# Mutating a nanobody against a PemK/MazF family toxin

The target is a type II toxin-antitoxin system PemK/MazF family toxin from Micrococcaceae.

Target sequence: MPPEQNRTTHPRRPVVVLTGDHKNDDSDWPIVVVCPVSSGAQVSEYDVRIPANTGGLSSKGWARVCLIQPLDKAFLDDRIGQLEANMVDQLMANYLGYLGAI

Starting nanobody, numbered sequentially rather than by an antibody scheme: QVQLQESGGGLVQPGGSLRLSCAASGSTDGIFVMGWYRQDPGKGRELVALIFRGGLTIYAGSVKGRFTISRDNAKNTVYLEMSSLKPEDTAVYYCNALRLLLSAGFQEFWGQGTQVTVSS

The two are predicted to dock like this:
């Protein structure tokens, strides 16, 4: 599985792309699933802290797990970095907890 | 589709050890977590342990310190090392995998189950 990527959107907002080039996805599907990142204060126990100078972010941010959402690929802009596997794992674990799956 | 094949269950005495294996085959791209649940007859399945693709592990409180989950990424195989087994660990153990594909959403796959019996 390709590593999750940090990107910007139109207008420019950082997001973590959670779906990538998977052999099992339809290649023409126009939607990706993203987790928005915000520099504001933590707002949910499910938010995941992204330290400064991590994943292409110059300042501390929060991955807003409760706002994970589909996004049209046309709204994605530049790749700005990549999160380490342990941070992606924590994001996915928090998402499963938010959904009540664990 | 993903096929999960468990092995390693059996009868063991209290205090004993056992190793379960779960091999995943088929279209495994997109799996982000695998693990084990267990079930007594007539009850729901309870979480035992999970391992995420990047190595994060989660354990139910009742098994923490006694069970260890691990993964061999080259073989798409997950292991559950069970030690200090107690009669209350007796159950059918099911391998589970979650896959995220955008066009299909969350998909959940289960193995057939393997019986673990802890008895003198």
């Amino acid at each position: 599985m390709p590593p999750e990527q940090n990107r910007t959107t139109h207008p420019r907002r950082p997001v973590v792309v959670l779906t990538g080039d998977h052999k099992n996805d339809d290649s023409d599907w126009p939607i990706v699933v993203v987790c928005p990142v915000s520099s504001g204060a933590q707002v949910s126990e499910y938010d995941v802290r992204i330290p400064a100078n991590t994943g292409g972010l110059s300042s501390k941010g929060w991955a807003r797990v409760c706002l994970i959402q589909p996004l049209d690929k046309a709204f994605l802009d530049d790749r700005i970095g990549q999160l380490e596997a342990n941070m992606v794992d924590q994001l996915m674990a928090n998402y499963l907890g938010y959904l009540g799956a664990i | 589709q993903v096929q999960l094949q468990e092995s390693g269950g059996g009868l063991v005495q209290p205090g004993g050890s056992l190793r379960l294996s779960c091999a995943a085959s088929g279209s495994t791209d997109g799996i982000f977590v695998m693990g084990w649940y267990r079930q007594d007859p007539g009850k729901g399945r309870e979480l035992v342990a999970l391992i995420f693709r990047g190595g994060l592990t989660i354990y139910a409180g009742s098994v923490k310190g006694r069970f260890t989950i691990s993964r061999d990424n080259a073989k798409n195989t997950v292991y559950l090392e069970m030690s200090s087994l107690k009669p209350e660990d007796t159950a059918v153990y099911y391998c589970n995998a979650l896959r995220l594909l955008l066009s299909a959403g969350f998909q959940e796959f289960w193995g057939q189950g393997t019986q673990v019996t802890v008895s003198s």

All structures and binding outcomes here are computed predictions, not laboratory measurements.

1. What does F52I do in the nanobody's CDR2? Result: predicted affinity falls sharply. Phe52 lies against Asp89, Met92, Ala93 and Leu96 on a target helix, whereas the mutant cannot be placed reliably. A smaller, branched side chain probably cannot cover that surface as the flat ring does. The starting design remains the incumbent, the best so far.

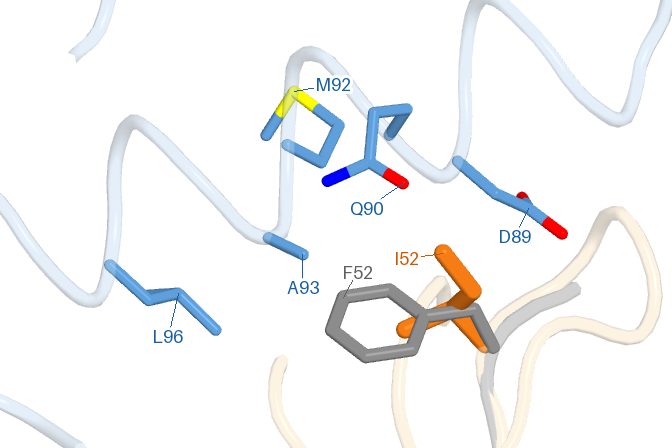
F52I overlaid on the incumbent's pose, with the old side chain gray, the new one orange, and target Asp89, Met92, Ala93 and Leu96 blue. Dashes in these pictures mark polar contacts in a single prediction; the text follows the consensus of the predictions, so the two can differ.

2. How do G54Y, L100I and L102K fare together? Result: predicted binding is about unchanged, so the incumbent stays. Tyr54 keeps the backbone hydrogen bond to target Asp89 and adds packing against Pro2, Ala85, Val88 and Asp89. In CDR3, position 100 trades target Thr19 for Leu18 and Val33, while Lys102 leaves Thr19 and Val32 for Trp29 and a salt bridge with Asp25. The gains may simply offset the losses.

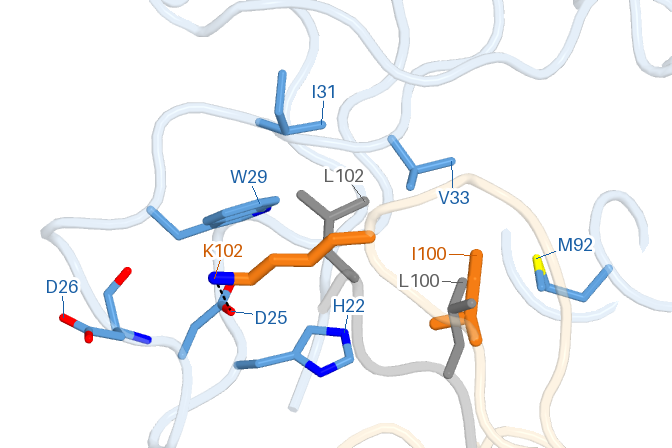
L102K and L100I near target Asp25, Trp29 and Val33.

3. What about I58V with F106R? Result: the calculation strongly disfavors the pair and finds no dependable binding mode. Ile58 in CDR2 only grazes target Ala93 and Ile102, and Phe106 in CDR3 has no consistent partner, so the contacts do not explain the loss.

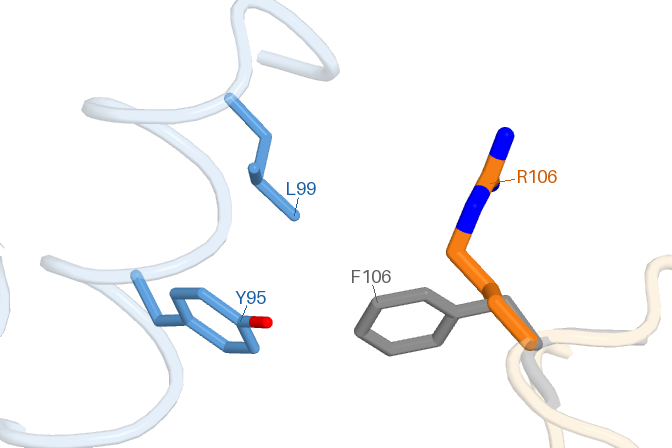
F106R overlaid on the incumbent's pose, beside target Tyr95 and Leu99.

4. What happens when L98G removes a CDR3 side chain? Result: predicted affinity holds roughly level, and the mutant is not kept. Leu98's contact with target Leu96 disappears, but the nanobody's Val33 now meets that residue, perhaps compensating.

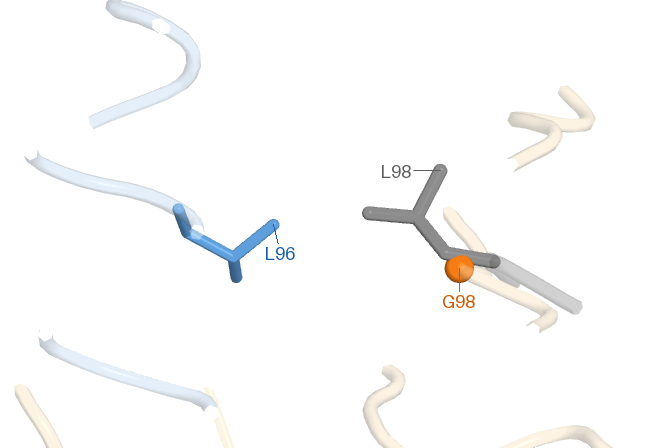
L98G beside target Leu96.

5. How does CDR2 respond to L56F? Result: the mutant is predicted to bind far more weakly. Leu56 rests against target Asp89 and hydrogen-bonds to it through the backbone, as do the nanobody's Gly54 and Gly55. With phenylalanine the docking becomes uncertain, possibly because the ring crowds this turn.

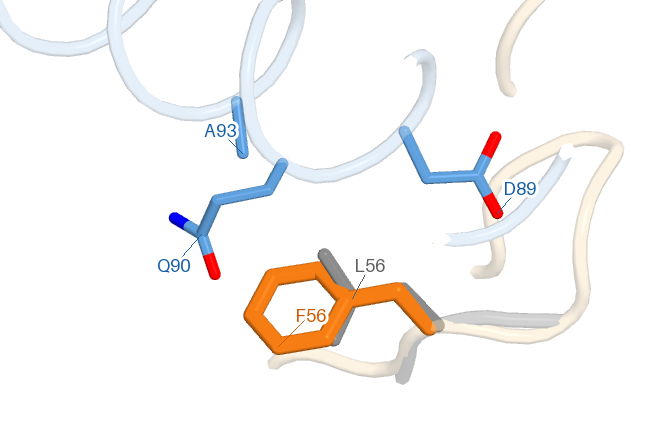
L56F with target Asp89, Gln90 and Ala93.

6. Where do S27L, F52S and I58L lead? Result: together they are predicted to diminish binding greatly, leaving no credible complex. Ser27 in CDR1 only brushes target Asn24, and Ile58 is similarly peripheral. Replacing Phe52's ring on the target helix with a small polar group is the likeliest cause, though it is not tested alone.

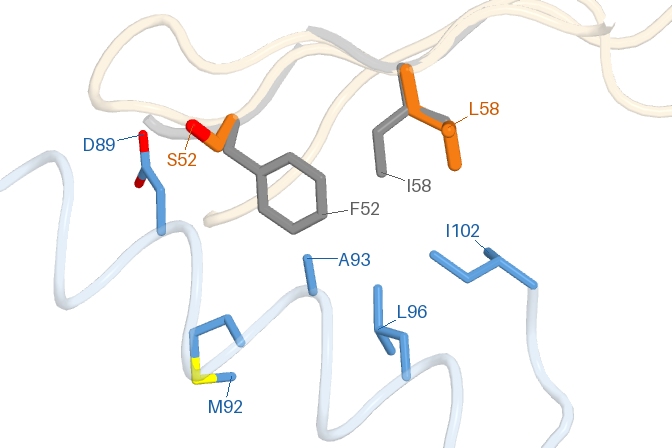
F52S and I58L overlaid on the incumbent's pose, near target Met92, Leu96 and Ile102.

7. What is the effect of F32S in CDR1? Result: predicted affinity drops steeply, and the nanobody's placement becomes unreliable. Phe32 covers target Met92 and Leu96, sharing them with the nanobody's Phe52. Serine is presumably too small and polar for this hydrophobic patch.

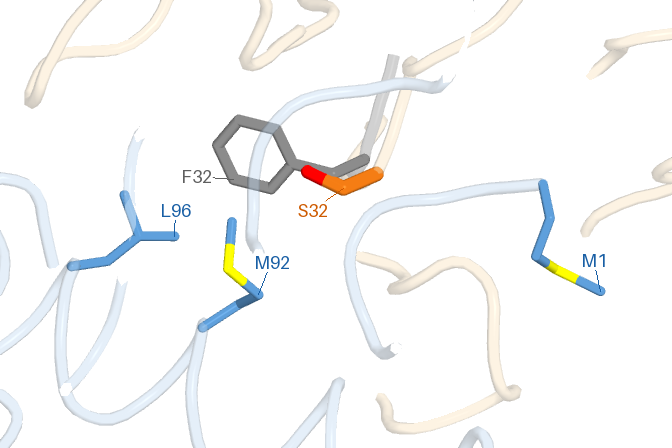
F32S with target Met1, Met92 and Leu96.

8. What if D29F accompanies L56Y? Result: this mutant is heavily disfavored by the calculation, with no trustworthy docking. Asp29 in CDR1 hydrogen-bonds to target His22 and the Lys23 backbone, which a phenylalanine side chain cannot do. Tyr56 again puts a ring beside target Asp89. Either mutation could be responsible.

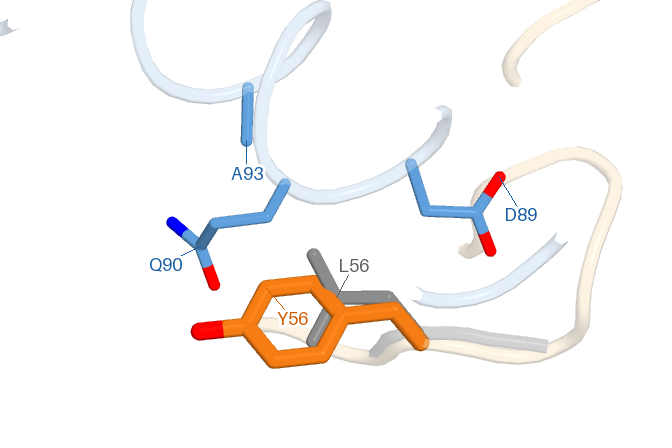
L56Y overlaid on the incumbent's pose, beside target Asp89, Gln90 and Ala93.

9. How do F52H and I58T compare with the incumbent? Result: much weaker binding is predicted, and the complex is poorly defined. Histidine keeps a ring at position 52, but a smaller, more polar one that probably suits target Met92 and Leu96 less well. Thr58 may also contribute.

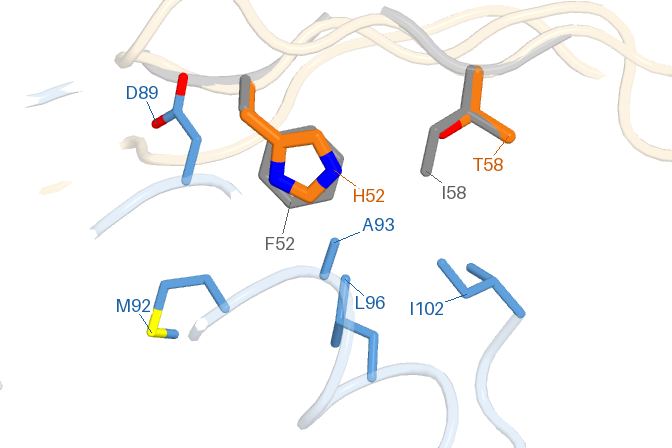
F52H and I58T overlaid on the incumbent's pose, near target Met92, Ala93, Leu96 and Ile102.

10. What follows from L101N and E108Q in CDR3? Result: predicted affinity rises, and this mutant becomes the incumbent. Leu101 lies against target His22, Asn24 and Asp25, while Asn101 makes no lasting contact here, and neither does either residue at position 108. Withdrawing a greasy group from polar surroundings might help, as might removing a charge, but no new contact accounts for the gain.

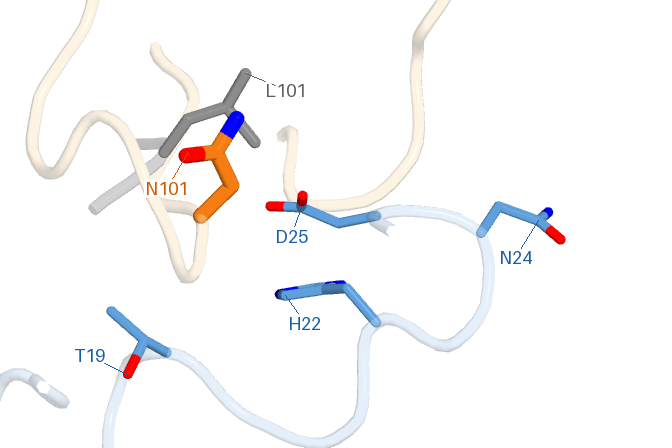
L101N with target Thr19, His22, Asn24 and Asp25.

11. How does the new incumbent take F52G, L56I and L100V? Result: the trio is predicted to diminish binding severely, and no convincing arrangement emerges. Glycine removes the ring from the target helix, isoleucine moves a branch toward the backbone beside target Asp89, and valine shortens the side chain touching target Leu18 and Thr19. Earlier mutants make position 52 the leading suspect.

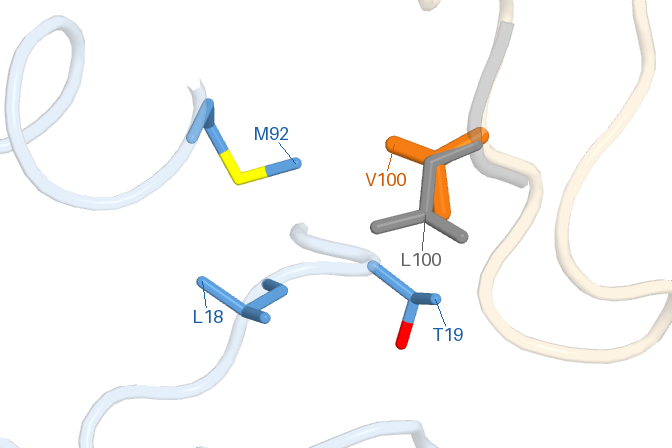
L100V overlaid on the incumbent's pose, near target Leu18, Thr19 and Met92.

12. And F32D combined with F52W? Result: predicted affinity falls a long way, with the binding geometry left in doubt. Both original phenylalanines press on target Met92 and Leu96. Aspartate brings a charge to that nonpolar surface and tryptophan may be too bulky, but their effects cannot be separated.

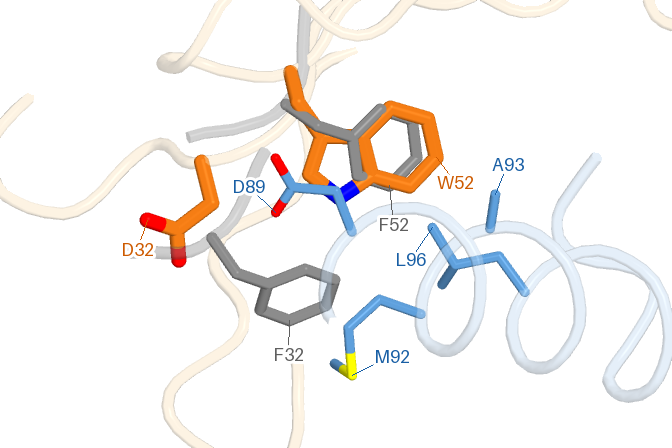
F52W and F32D with target Asp89, Met92, Ala93 and Leu96.

13. What does L102P do to CDR3? Result: it is predicted to boost binding and is carried forward. In the incumbent, Leu102 touches target Thr19 and makes a backbone hydrogen bond to Trp29. Proline keeps both and also nestles against Trp29. Its ring often pairs well with aromatic side chains, and it may stiffen the loop in a suitable shape.

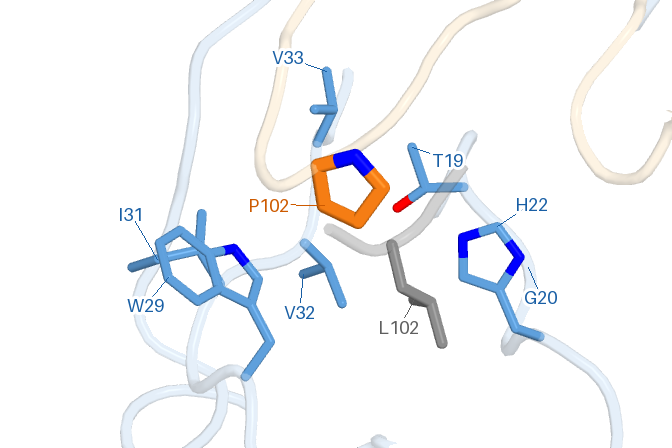
L102P among target Thr19, Trp29, Ile31 and Val32.

14. What comes of L50Y in CDR2? Result: the calculation shows no real preference, so Leu50 stays. Both side chains contact target Ile102, suggesting room for a ring but little to gain from one.

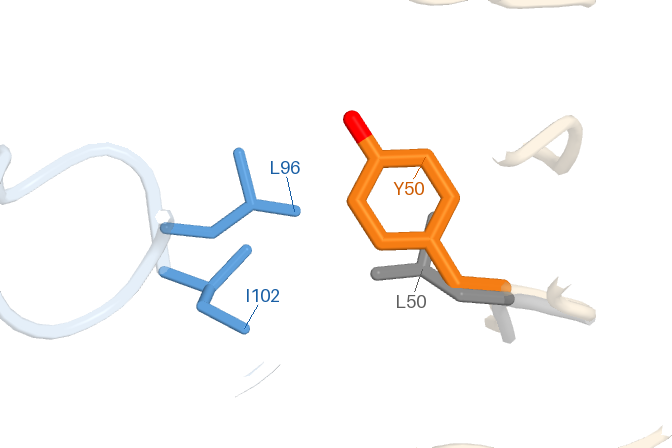
L50Y with target Leu96 and Ile102.

15. How do F52L and P102V perform together? Result: the mutant is predicted to bind much more weakly. Leu52 still reaches target Asp89, Met92 and Ala93 but misses Leu96. Val102 adds target Ile31 and Val32 yet loses the backbone hydrogen bond to Trp29. Either loss may outweigh the added packing.

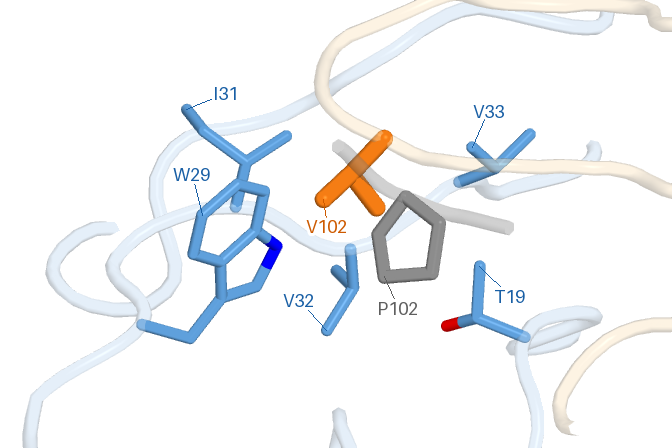
P102V among target Thr19, Trp29, Ile31, Val32 and Val33.

16. What about L98G, N101L and F106Y, all in CDR3? Result: tighter binding is predicted, and all three enter the incumbent. Phe106 by now touches target Leu96, and Tyr106 extends that contact to Leu99. Gly98 gives up target Leu96, while the restored Leu101 drops a hydrogen bond that Asn101 has acquired to target His22 and only skims Thr19 and Val33. The nanobody's framework Tyr37 gains a hydrogen bond to the backbone of target Ala101. Since L98G alone is neutral in mutant 4, Tyr106 is a plausible contributor, but the credit belongs to the combination.

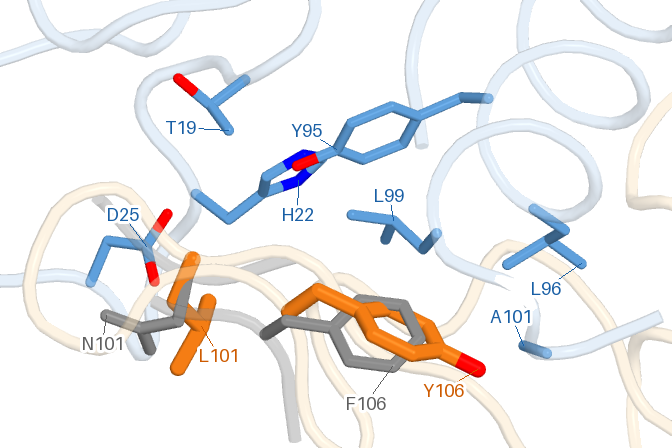
F106Y and N101L near target Thr19, His22, Leu96 and Leu99.

17. What do D29S, P102V and Y106F bring? Result: predicted affinity falls, and the incumbent stands. Asp29 now hydrogen-bonds to target Asn24 and its backbone and touches His22, whereas Ser29 merely rests against Asn24. Val102 exchanges target Thr19 for Ile31 and Val33, and Phe106 keeps target Leu96 and Leu99 while adding Ala101. Lost hydrogen bonds or a looser CDR3 could explain the decline.

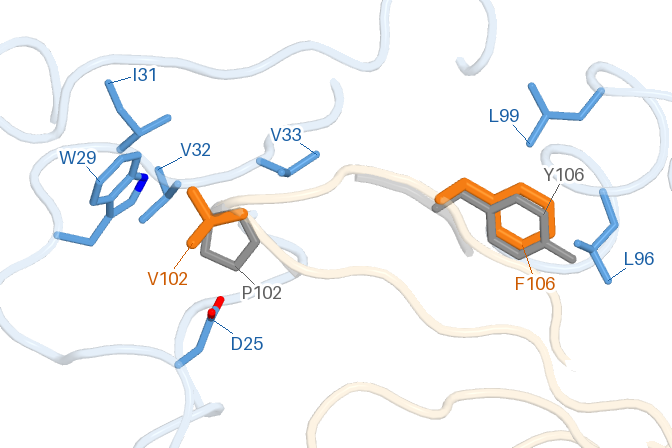
P102V and Y106F near target Trp29, Ile31, Val32, Leu96 and Leu99.

The best design overall is mutant 16, which differs from the start by L98G, L102P, F106Y and E108Q. It is predicted to bind far more tightly than the starting nanobody, with moderate confidence in the modelled interface.

Final sequence: QVQLQESGGGLVQPGGSLRLSCAASGSTDGIFVMGWYRQDPGKGRELVALIFRGGLTIYAGSVKGRFTISRDNAKNTVYLEMSSLKPEDTAVYYCNAGRLLPSAGYQQFWGQGTQVTVSS

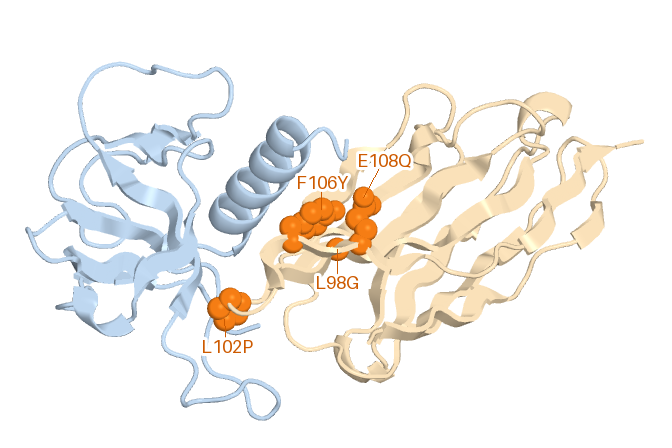
The final complex, with the target pale blue, the nanobody pale orange and the side chains that differ from the start as orange spheres.

What, then, does this target want from a binder? The predictions favor phenylalanines at nanobody positions 32 and 52, covering target Met92 and Leu96, beside a Gly54-Gly55-Leu56 turn whose backbone holds target Asp89. They favor proline at 102 against target Thr19 and Trp29. The preferred design also has a hydrogen-bonding aspartate at 29 facing target Asn24, leucine at 100 against target Leu18, Thr19 and Val33, and tyrosine at 106 over target Leu96 and Leu99, although none of these three is tested alone. Position 50 tolerates tyrosine, and position 98 can do without its side chain.

The calculations argue against replacing Phe52, putting a small polar or charged residue at 32, or placing an aromatic ring at 56. They also caution against chasing contacts for their own sake, since several mutants touch new target residues without any rise in predicted affinity.